# A nanobody interface on ribosomal protein eL18

A loop tryptophan stands out in the site this nanobody addresses on the large ribosomal subunit protein eL18. The site also takes in helical surfaces and a basic segment near the N terminus. All structures and outcomes here come from a computational model and, though plausible, have not been tested by experiment.

Target sequence: MAKKIRKTNPVLVQLVRYLKIKSHENNAPIWKDIAERLERPLKNWANVNISRIERYANENEVVIVPGKVLSCGDLSKKITIAAWSFSKKAREKIEKAGGRCISIEQLVEENPEGKNVRIIG

Starting nanobody (VHH): QLQLVESGGGLVQAGGSLRLSCTASGSPGSWGWFRQGPGKEREFVAVIFSSGGSTYYVDSVKGRFTISRDNAKNTLYLQMNSLKSEDTAVYYCAATDAENRTDYYWGKGTRVTVSS

Backbone model:
């Protein structure tokens, strides 16, 4: 059984590099900002509950969380949320409200220039 | 818990081709290939990100290597063409868990030797 290595996540390292490249290619500083936040130690990452998203995001907005989306609170707004990860209950609540849970890399593919994306966290 | 098993390594002449496979015993999210050459540190080769299927390659393999995944077979591939002696390495598969991306796992590796 392979031992889990937590000091350096090799896929995360490559996501950080990918975001920096896309920031430069598309003249989109938001991707570099997200990359730099993800370079911080895990304990310093955003951990954002649904209640905070409901409070700060508008209906039909696109939100990026540089960290994990947690399940506390209720979401009534249809929002597309990109994050590193979602708790299972958070994903269920977001999808039940008609929104989408996507990865950060998927958001870059859909919106390379990073326009009209709100950072929460 | 993910287990990853690589296969397809072997001895090949420079200019030749090889296809590596990595089979997962769970639900991988983002999935990639790394390699460690003689006397070198382990280095990144290619990754395929979970949603959207975006790929990213180290510059030295662009145009020669192709990463792909078959979700039905739970298998990641690396098609390696136009092989060079500097591609000689142990190739490792690595993946994050689909539900918890902070958890990541390595395979045991498969040896590729490119003779010149």
């Amino acid at each position: 059984m392979a031992k889990k290595i937590r000091k350096t996540n090799p896929v995360l390292v490559q996501l950080v590099r990918y975001l920096k490249i896309k920031s430069h290619e598309n003249n989109a500083p938001i991707w570099k900002d997200i990359a730099e936040r993800l370079e911080r130690p895990l304990k310093n990452w955003a951990n954002v509950n649904i209640s905070r998203i409901e409070r700060y995001a508008n209906e039909n907005e696109v939100v990026i969380v540089p960290g994990k989306v947690l399940s506390c609170g209720d979401l009534s707004k249809k929002i597309t949320i990109a994050a590193w990860s979602f708790s299972k209950k958070a994903r269920e609540k977001i999808e039940k409200a008609g929104g989408r849970c996507i990865s950060i890399e998927q958001l870059v593919e859909e919106n390379p220039e990073g326009k009209n994306v709100r950072i929460i966290g | 818990q993910l287990q990853l098993v690589e296969s397809g390594g072997g001895l090949v002449q420079a200019g030749g081709s090889l296809r590596l496979s990595c089979t997962a015993s769970g639900s991988p999210g983002s999935w990639g290939w790394f390699r460690q050459g003689p006397g070198k540190e382990r280095e990144f080769v290619a990754v395929i990100f979970s949603s959207g299927g975006s790929t990213y390659y180290v510059d030295s393999v662009k145009g020669r290597f192709t990463i792909s995944r078959d979700n039905a077979k739970n298998t990641l591939y690396l098609q390696m063409n136009s092989l060079k002696s500097e591609d000689t390495a142990v190739y490792y598969c690595a993946a994050t868990d689909a539900e918890n991306r902070t958890d990541y796992y390595w395979g045991k590796g498969t040896r590729v030797t490119v003779s010149s």

Numbering is sequential along each chain and follows no antibody scheme. At the start, the tryptophan, target W84, meets binder R101. Binder F49 and Y56 lie against the helix bearing target Q14, L15 and Y18, while binder Y104 follows the N-terminal segment to target P10. Each step makes one or two replacements in the working design, the best binder so far.

## The tryptophan loop and the helical face

In step 1, R101→L is predicted to impair binding and is set aside. The arginine forms a salt bridge with target E105 and hydrogen bonds with target N9 and the backbone of target W84. Leucine keeps only the nonpolar contact with W84, and the pose shifts, suggesting that the polar links help position the binder loop.

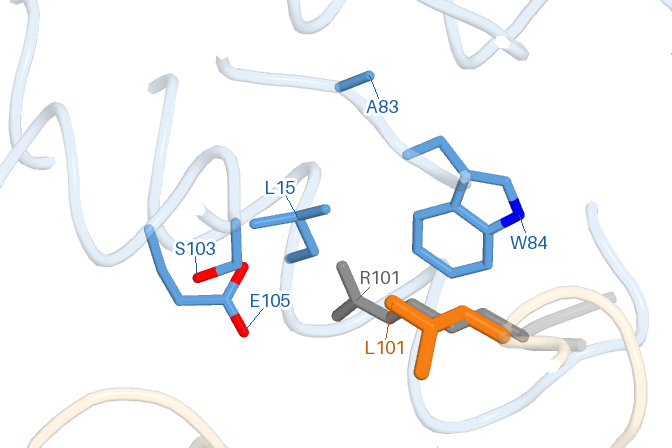
R101→L, with the old side chain in gray, the new one in orange, and target residues including W84 and E105 in blue. Here and below, any dashes link polar atoms that lie close in one sampled model; the text follows the consensus of the predictions, so the two can differ.

Step 2, S54→I, outperforms the starting design in silico and is carried forward. Serine offers a hydrogen bond to target E109, whereas isoleucine rests against target Y18, E105, Q106 and E109. The tyrosine ring and the carbon stems of these polar side chains probably make a good seat for a hydrophobic group.

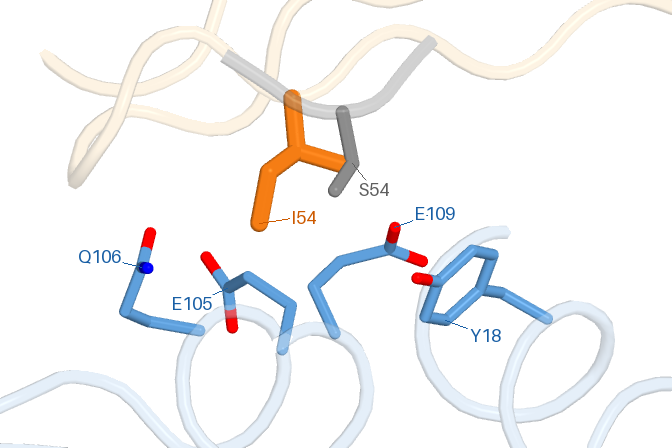
S54→I beside target Y18, E105, Q106 and E109.

In step 3, F49→Y is predicted to be very harmful and is dropped. Phenylalanine spans target V11, Q14, L15, Y18 and E105. Tyrosine makes a hydrogen bond to E105 but loses the rest, perhaps because its hydroxyl draws the ring out of a largely nonpolar hollow.

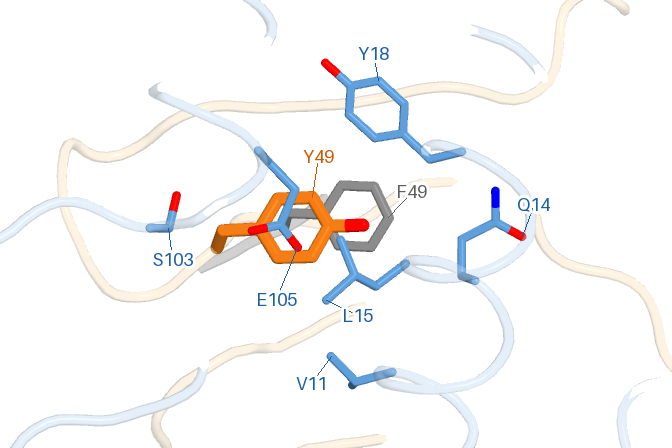
F49→Y among target V11, Q14, L15, Y18 and E105.

F49→I, in step 4, underperforms by a wide margin in silico, so F49 stays. The model cannot place this variant reliably, leaving no new contacts to interpret. A shorter, branched side chain may be unable to fill the space of the ring.

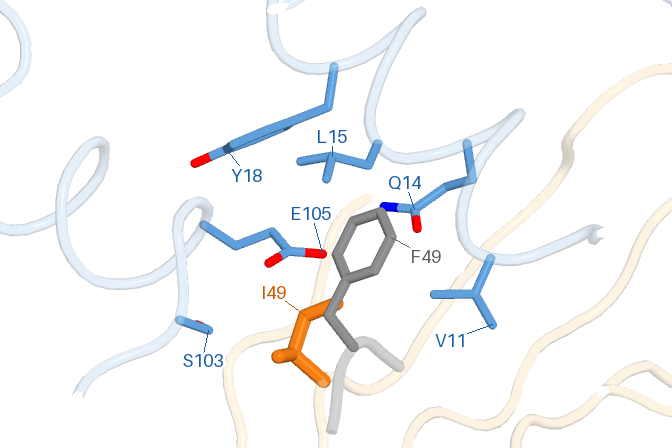
F49→I with target V11, Q14, L15 and Y18.

Step 5, S50→A + G52→E, is predicted to be harmless but brings no gain and is not kept. Binder position 50 only grazes target E105 with either side chain. The new glutamate forms a hydrogen bond to target S103 and touches target Q106, gains that may be offset by the nearby negative charge of E105.

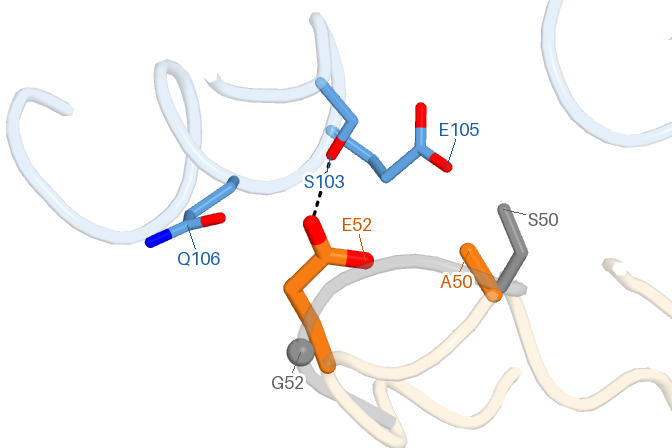
S50→A + G52→E near target S103, E105 and Q106.

## The N-terminal segment

In step 6, Y104→T is predicted to impair binding and is discarded. Tyrosine lies along target T8, N9 and P10, with a hydrogen bond to T8, while threonine reaches only P10. New hydrogen bonds from binder E99 and N100 apparently do not make up the loss.

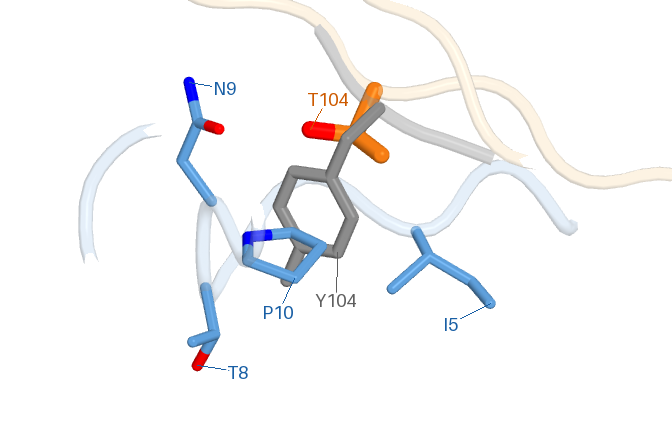
Y104→T alongside target I5, T8, N9 and P10.

With Y104→Q, step 7 greatly underperforms the working design in silico, and tyrosine is retained. Glutamine touches target N9 and P10 but not T8, and binder Y56 loses contact with target Y18. A flexible amide seems a poor substitute for the broad ring, though the local contacts do not explain why it fares worse than threonine.

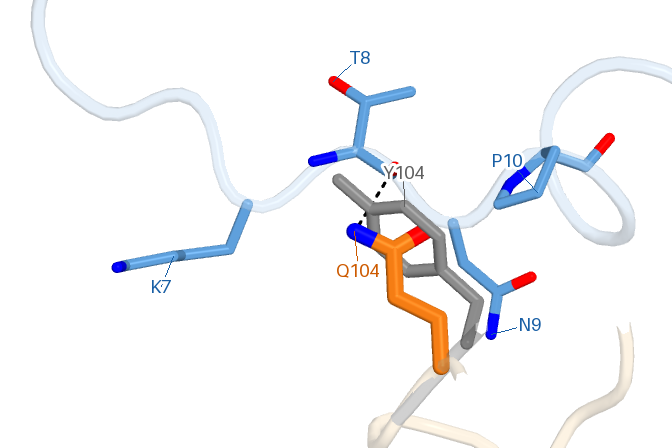
Y104→Q alongside target K7, T8, N9 and P10.

## Around target K68, W84 and R17

Step 8, T102→D, is predicted to improve binding and enters the working design. Threonine leans on target L42; aspartate instead forms a salt bridge with target K68 and a hydrogen bond with target W84. A short carboxylate appears well suited to a spot offering both a positive charge and a hydrogen-bond donor.

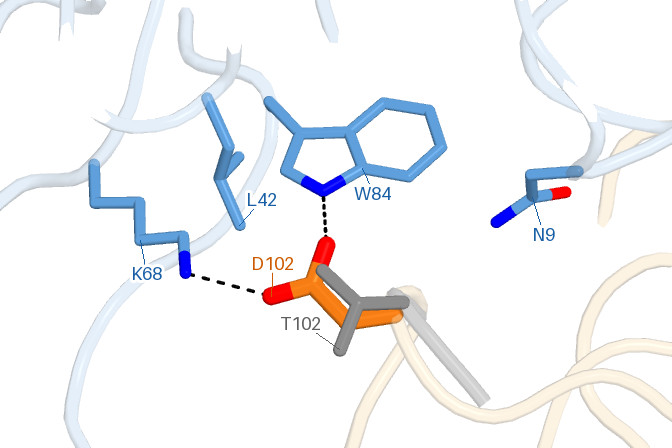
T102→D with target N9, L42, K68 and W84.

In step 9, R101→K leaves predicted binding about the same and is not adopted. Lysine preserves the backbone-mediated hydrogen bonds with target N9 and W84 and still lies against the tryptophan. The salt bridge to target E105 disappears, which suggests that it is dispensable.

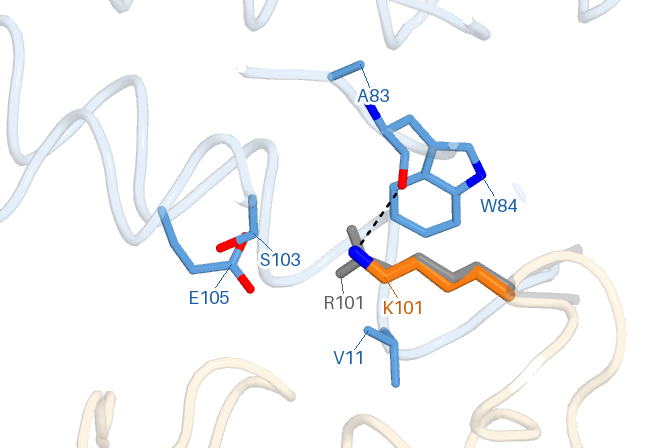
R101→K near target V11, W84 and E105.

I54→Q + R101→I, in step 10, is predicted to impair binding severely, and neither replacement is kept. Binder Q54 stays near target E105 and E109 but loses target Y18. Binder I101 touches target W84 and S85 without any of the arginine's polar links. The pose shifts, and binder F49 parts from target V11 and Q14. Either replacement, or both, could be responsible.

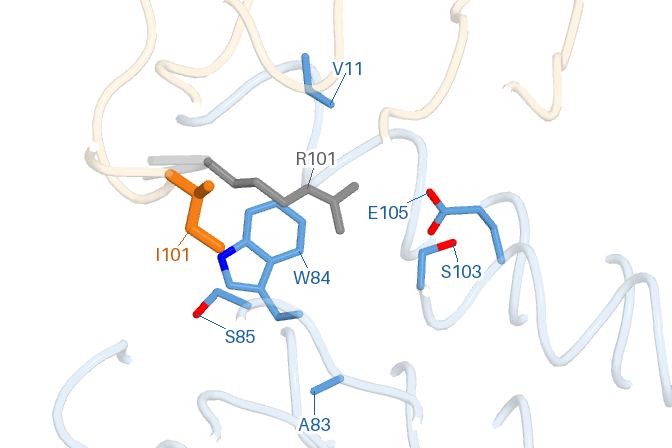
R101→I near target W84, S85 and E105.

Y56→S + R101→P, in step 11, is predicted to be helpful, and both replacements are carried forward. Binder S56 trades the tyrosine's contacts with target Q14, Y18 and I21 for a hydrogen bond to target R17. Binder P101 gives up the salt bridge and the hydrogen bond to target W84, but keeps the backbone bond to target N9 and sits against target W84 and S85. Proline may hold the binder loop in a suitable shape, although its contribution cannot be separated from that of the serine.

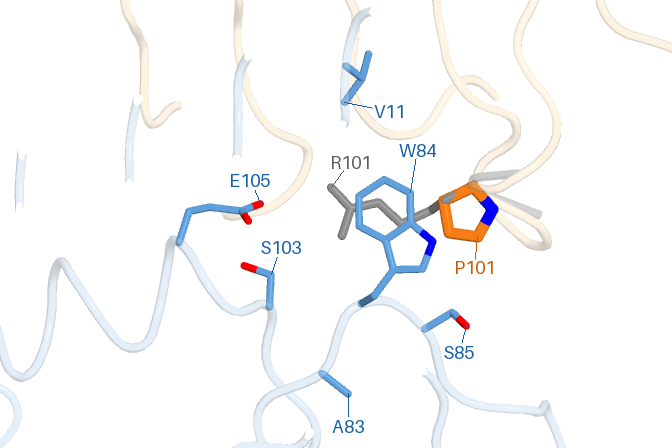
R101→P near target W84, S85 and E105.

## Along the target from T8 to Y18

In step 12, F49→H underperforms sharply in silico and is set aside. Histidine forms a hydrogen bond to target E105 but abandons target Q14, L15 and Y18. The binder moves, and its I54 loses target Y18 and E105. As with tyrosine, a polar link seems insufficient payment for the lost packing.

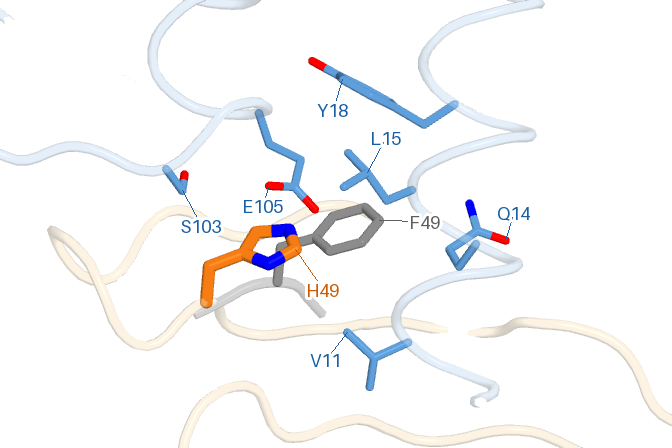
F49→H among target Q14, L15, Y18 and E105.

Step 13, A94→G, is predicted to be harmful, so alanine remains. Alanine just brushes target P10, and glycine has no consistent contact. So small a difference hardly explains the result; the added flexibility of glycine or poorer packing within the nanobody may contribute.

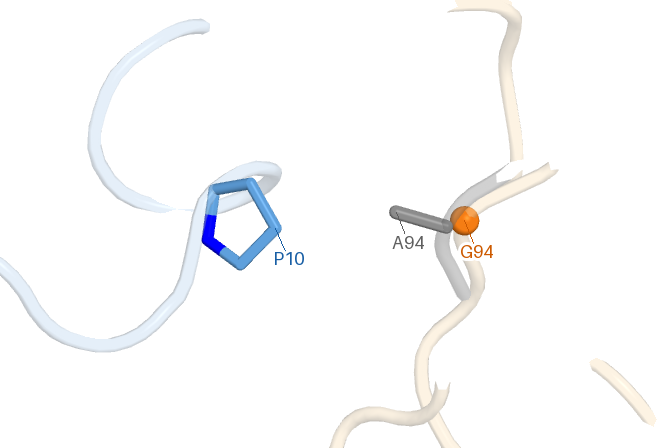
A94→G next to target P10.

In step 14, Y104→V + Y105→M underperforms in silico and is dropped. Valine keeps contact with target N9 and P10 but loses target T8, while binder position 105 has no lasting contact before or after. The loss of T8 echoes the other replacements of binder Y104, although an effect of the methionine cannot be excluded.

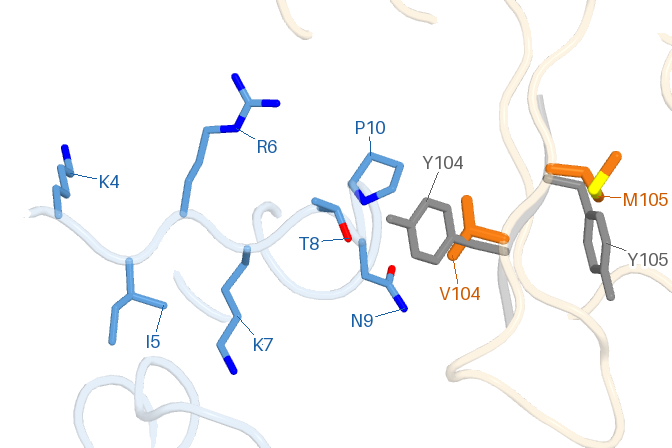
Y104→V + Y105→M along target residues K4 to P10.

## Target W84, S85 and the adjoining helices

P101→A, in step 15, is predicted to impair binding and is not kept. Alanine retains the backbone hydrogen bond to target N9 and the contact with target W84, but no longer reaches target S85. This single replacement suggests that the proline ring contributes through its extra surface, its rigidity or both.

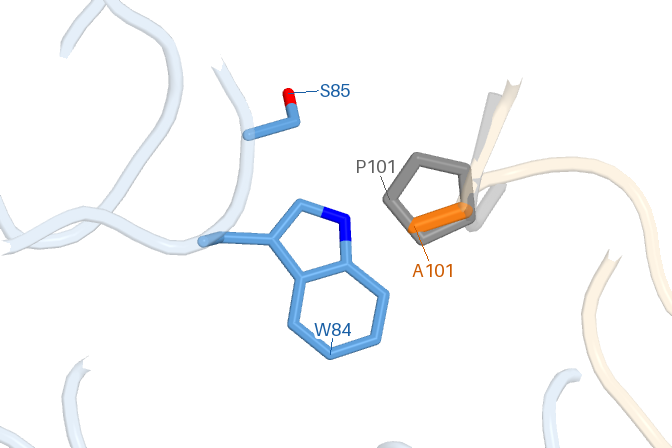
P101→A beside target W84 and S85.

Step 16, S30→W + P101→Y, is predicted to be highly harmful and is discarded. Binder S30 touches only target V11, and tryptophan extends to target L15 and E105. Binder Y101 lies against target W84 and forms a backbone hydrogen bond to it, but loses target N9 and S85. The pose changes, and binder F49 loses target Q14 and L15. One or both bulky side chains may crowd the interface.

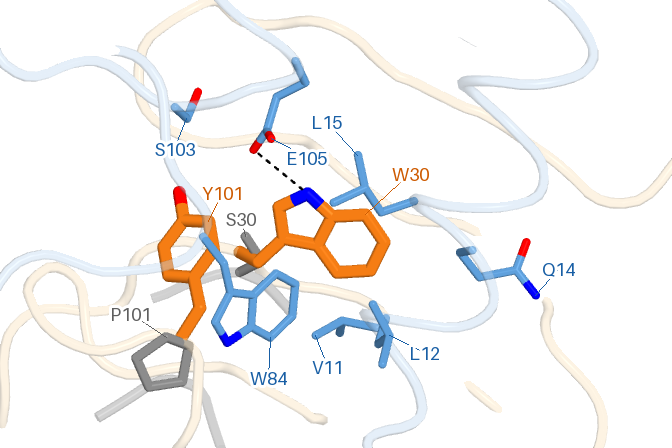
S30→W + P101→Y with target V11, L15, W84 and E105.

In step 17, I54→S + D102→T strongly underperforms in silico, leaving the working design unchanged. Serine regains its hydrogen bond to target E109 but loses target Y18. Threonine returns to target L42 at the cost of the links to target K68 and W84. The result agrees with steps 2 and 8, where each opposite replacement is predicted to help on its own.

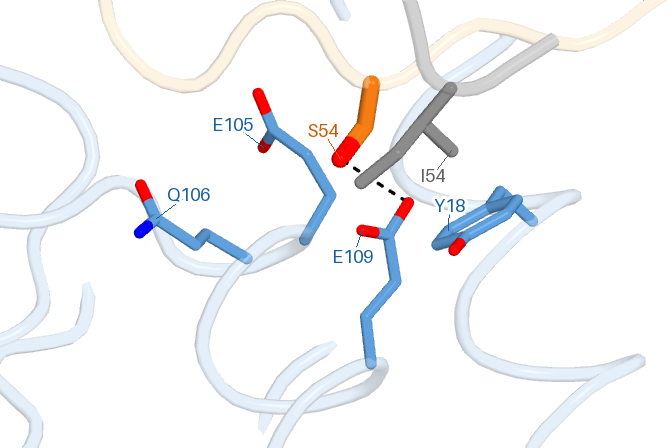
I54→S beside target Y18, E105, Q106 and E109.

## The whole interface

The best design is that of step 11, carrying S54→I + Y56→S + R101→P + T102→D. It far outperforms the starting design in silico, and its interface is modelled with confidence.

Final sequence: QLQLVESGGGLVQAGGSLRLSCTASGSPGSWGWFRQGPGKEREFVAVIFSSGGITSYVDSVKGRFTISRDNAKNTLYLQMNSLKSEDTAVYYCAATDAENPDDYYWGKGTRVTVSS

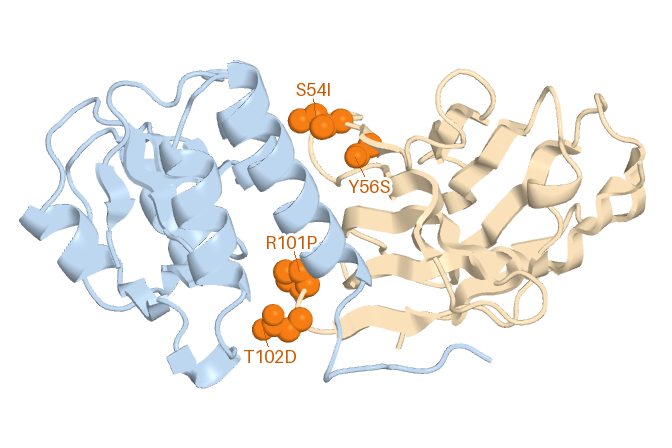
The final complex, with the target in pale blue, the binder in pale orange and the side chains that differ from the start as orange spheres.

The predictions favor two aromatic anchors on the binder: phenylalanine at 49 against target Q14, L15 and Y18, and tyrosine at 104 along target T8, N9 and P10. They also favor a hydrophobic isoleucine at 54 that reaches target Y18, and aspartate at 102 to engage target K68 and W84. Binder position 101 does best when it contacts W84 while keeping its backbone bond to target N9. Proline there, together with serine at 56 facing target R17, is the best combination tried. Binder F34 and W106 cover target P10, and binder S30 and T96 cover target V11, though none is varied alone.

The predictions argue against polar rings or isoleucine at binder position 49, smaller nonaromatic residues at 104, glycine at 94, and alanine or bulky hydrophobic side chains at 101. At positions 49 and 54, they favor broad packing against the target's helices over a hydrogen bond to a nearby glutamate.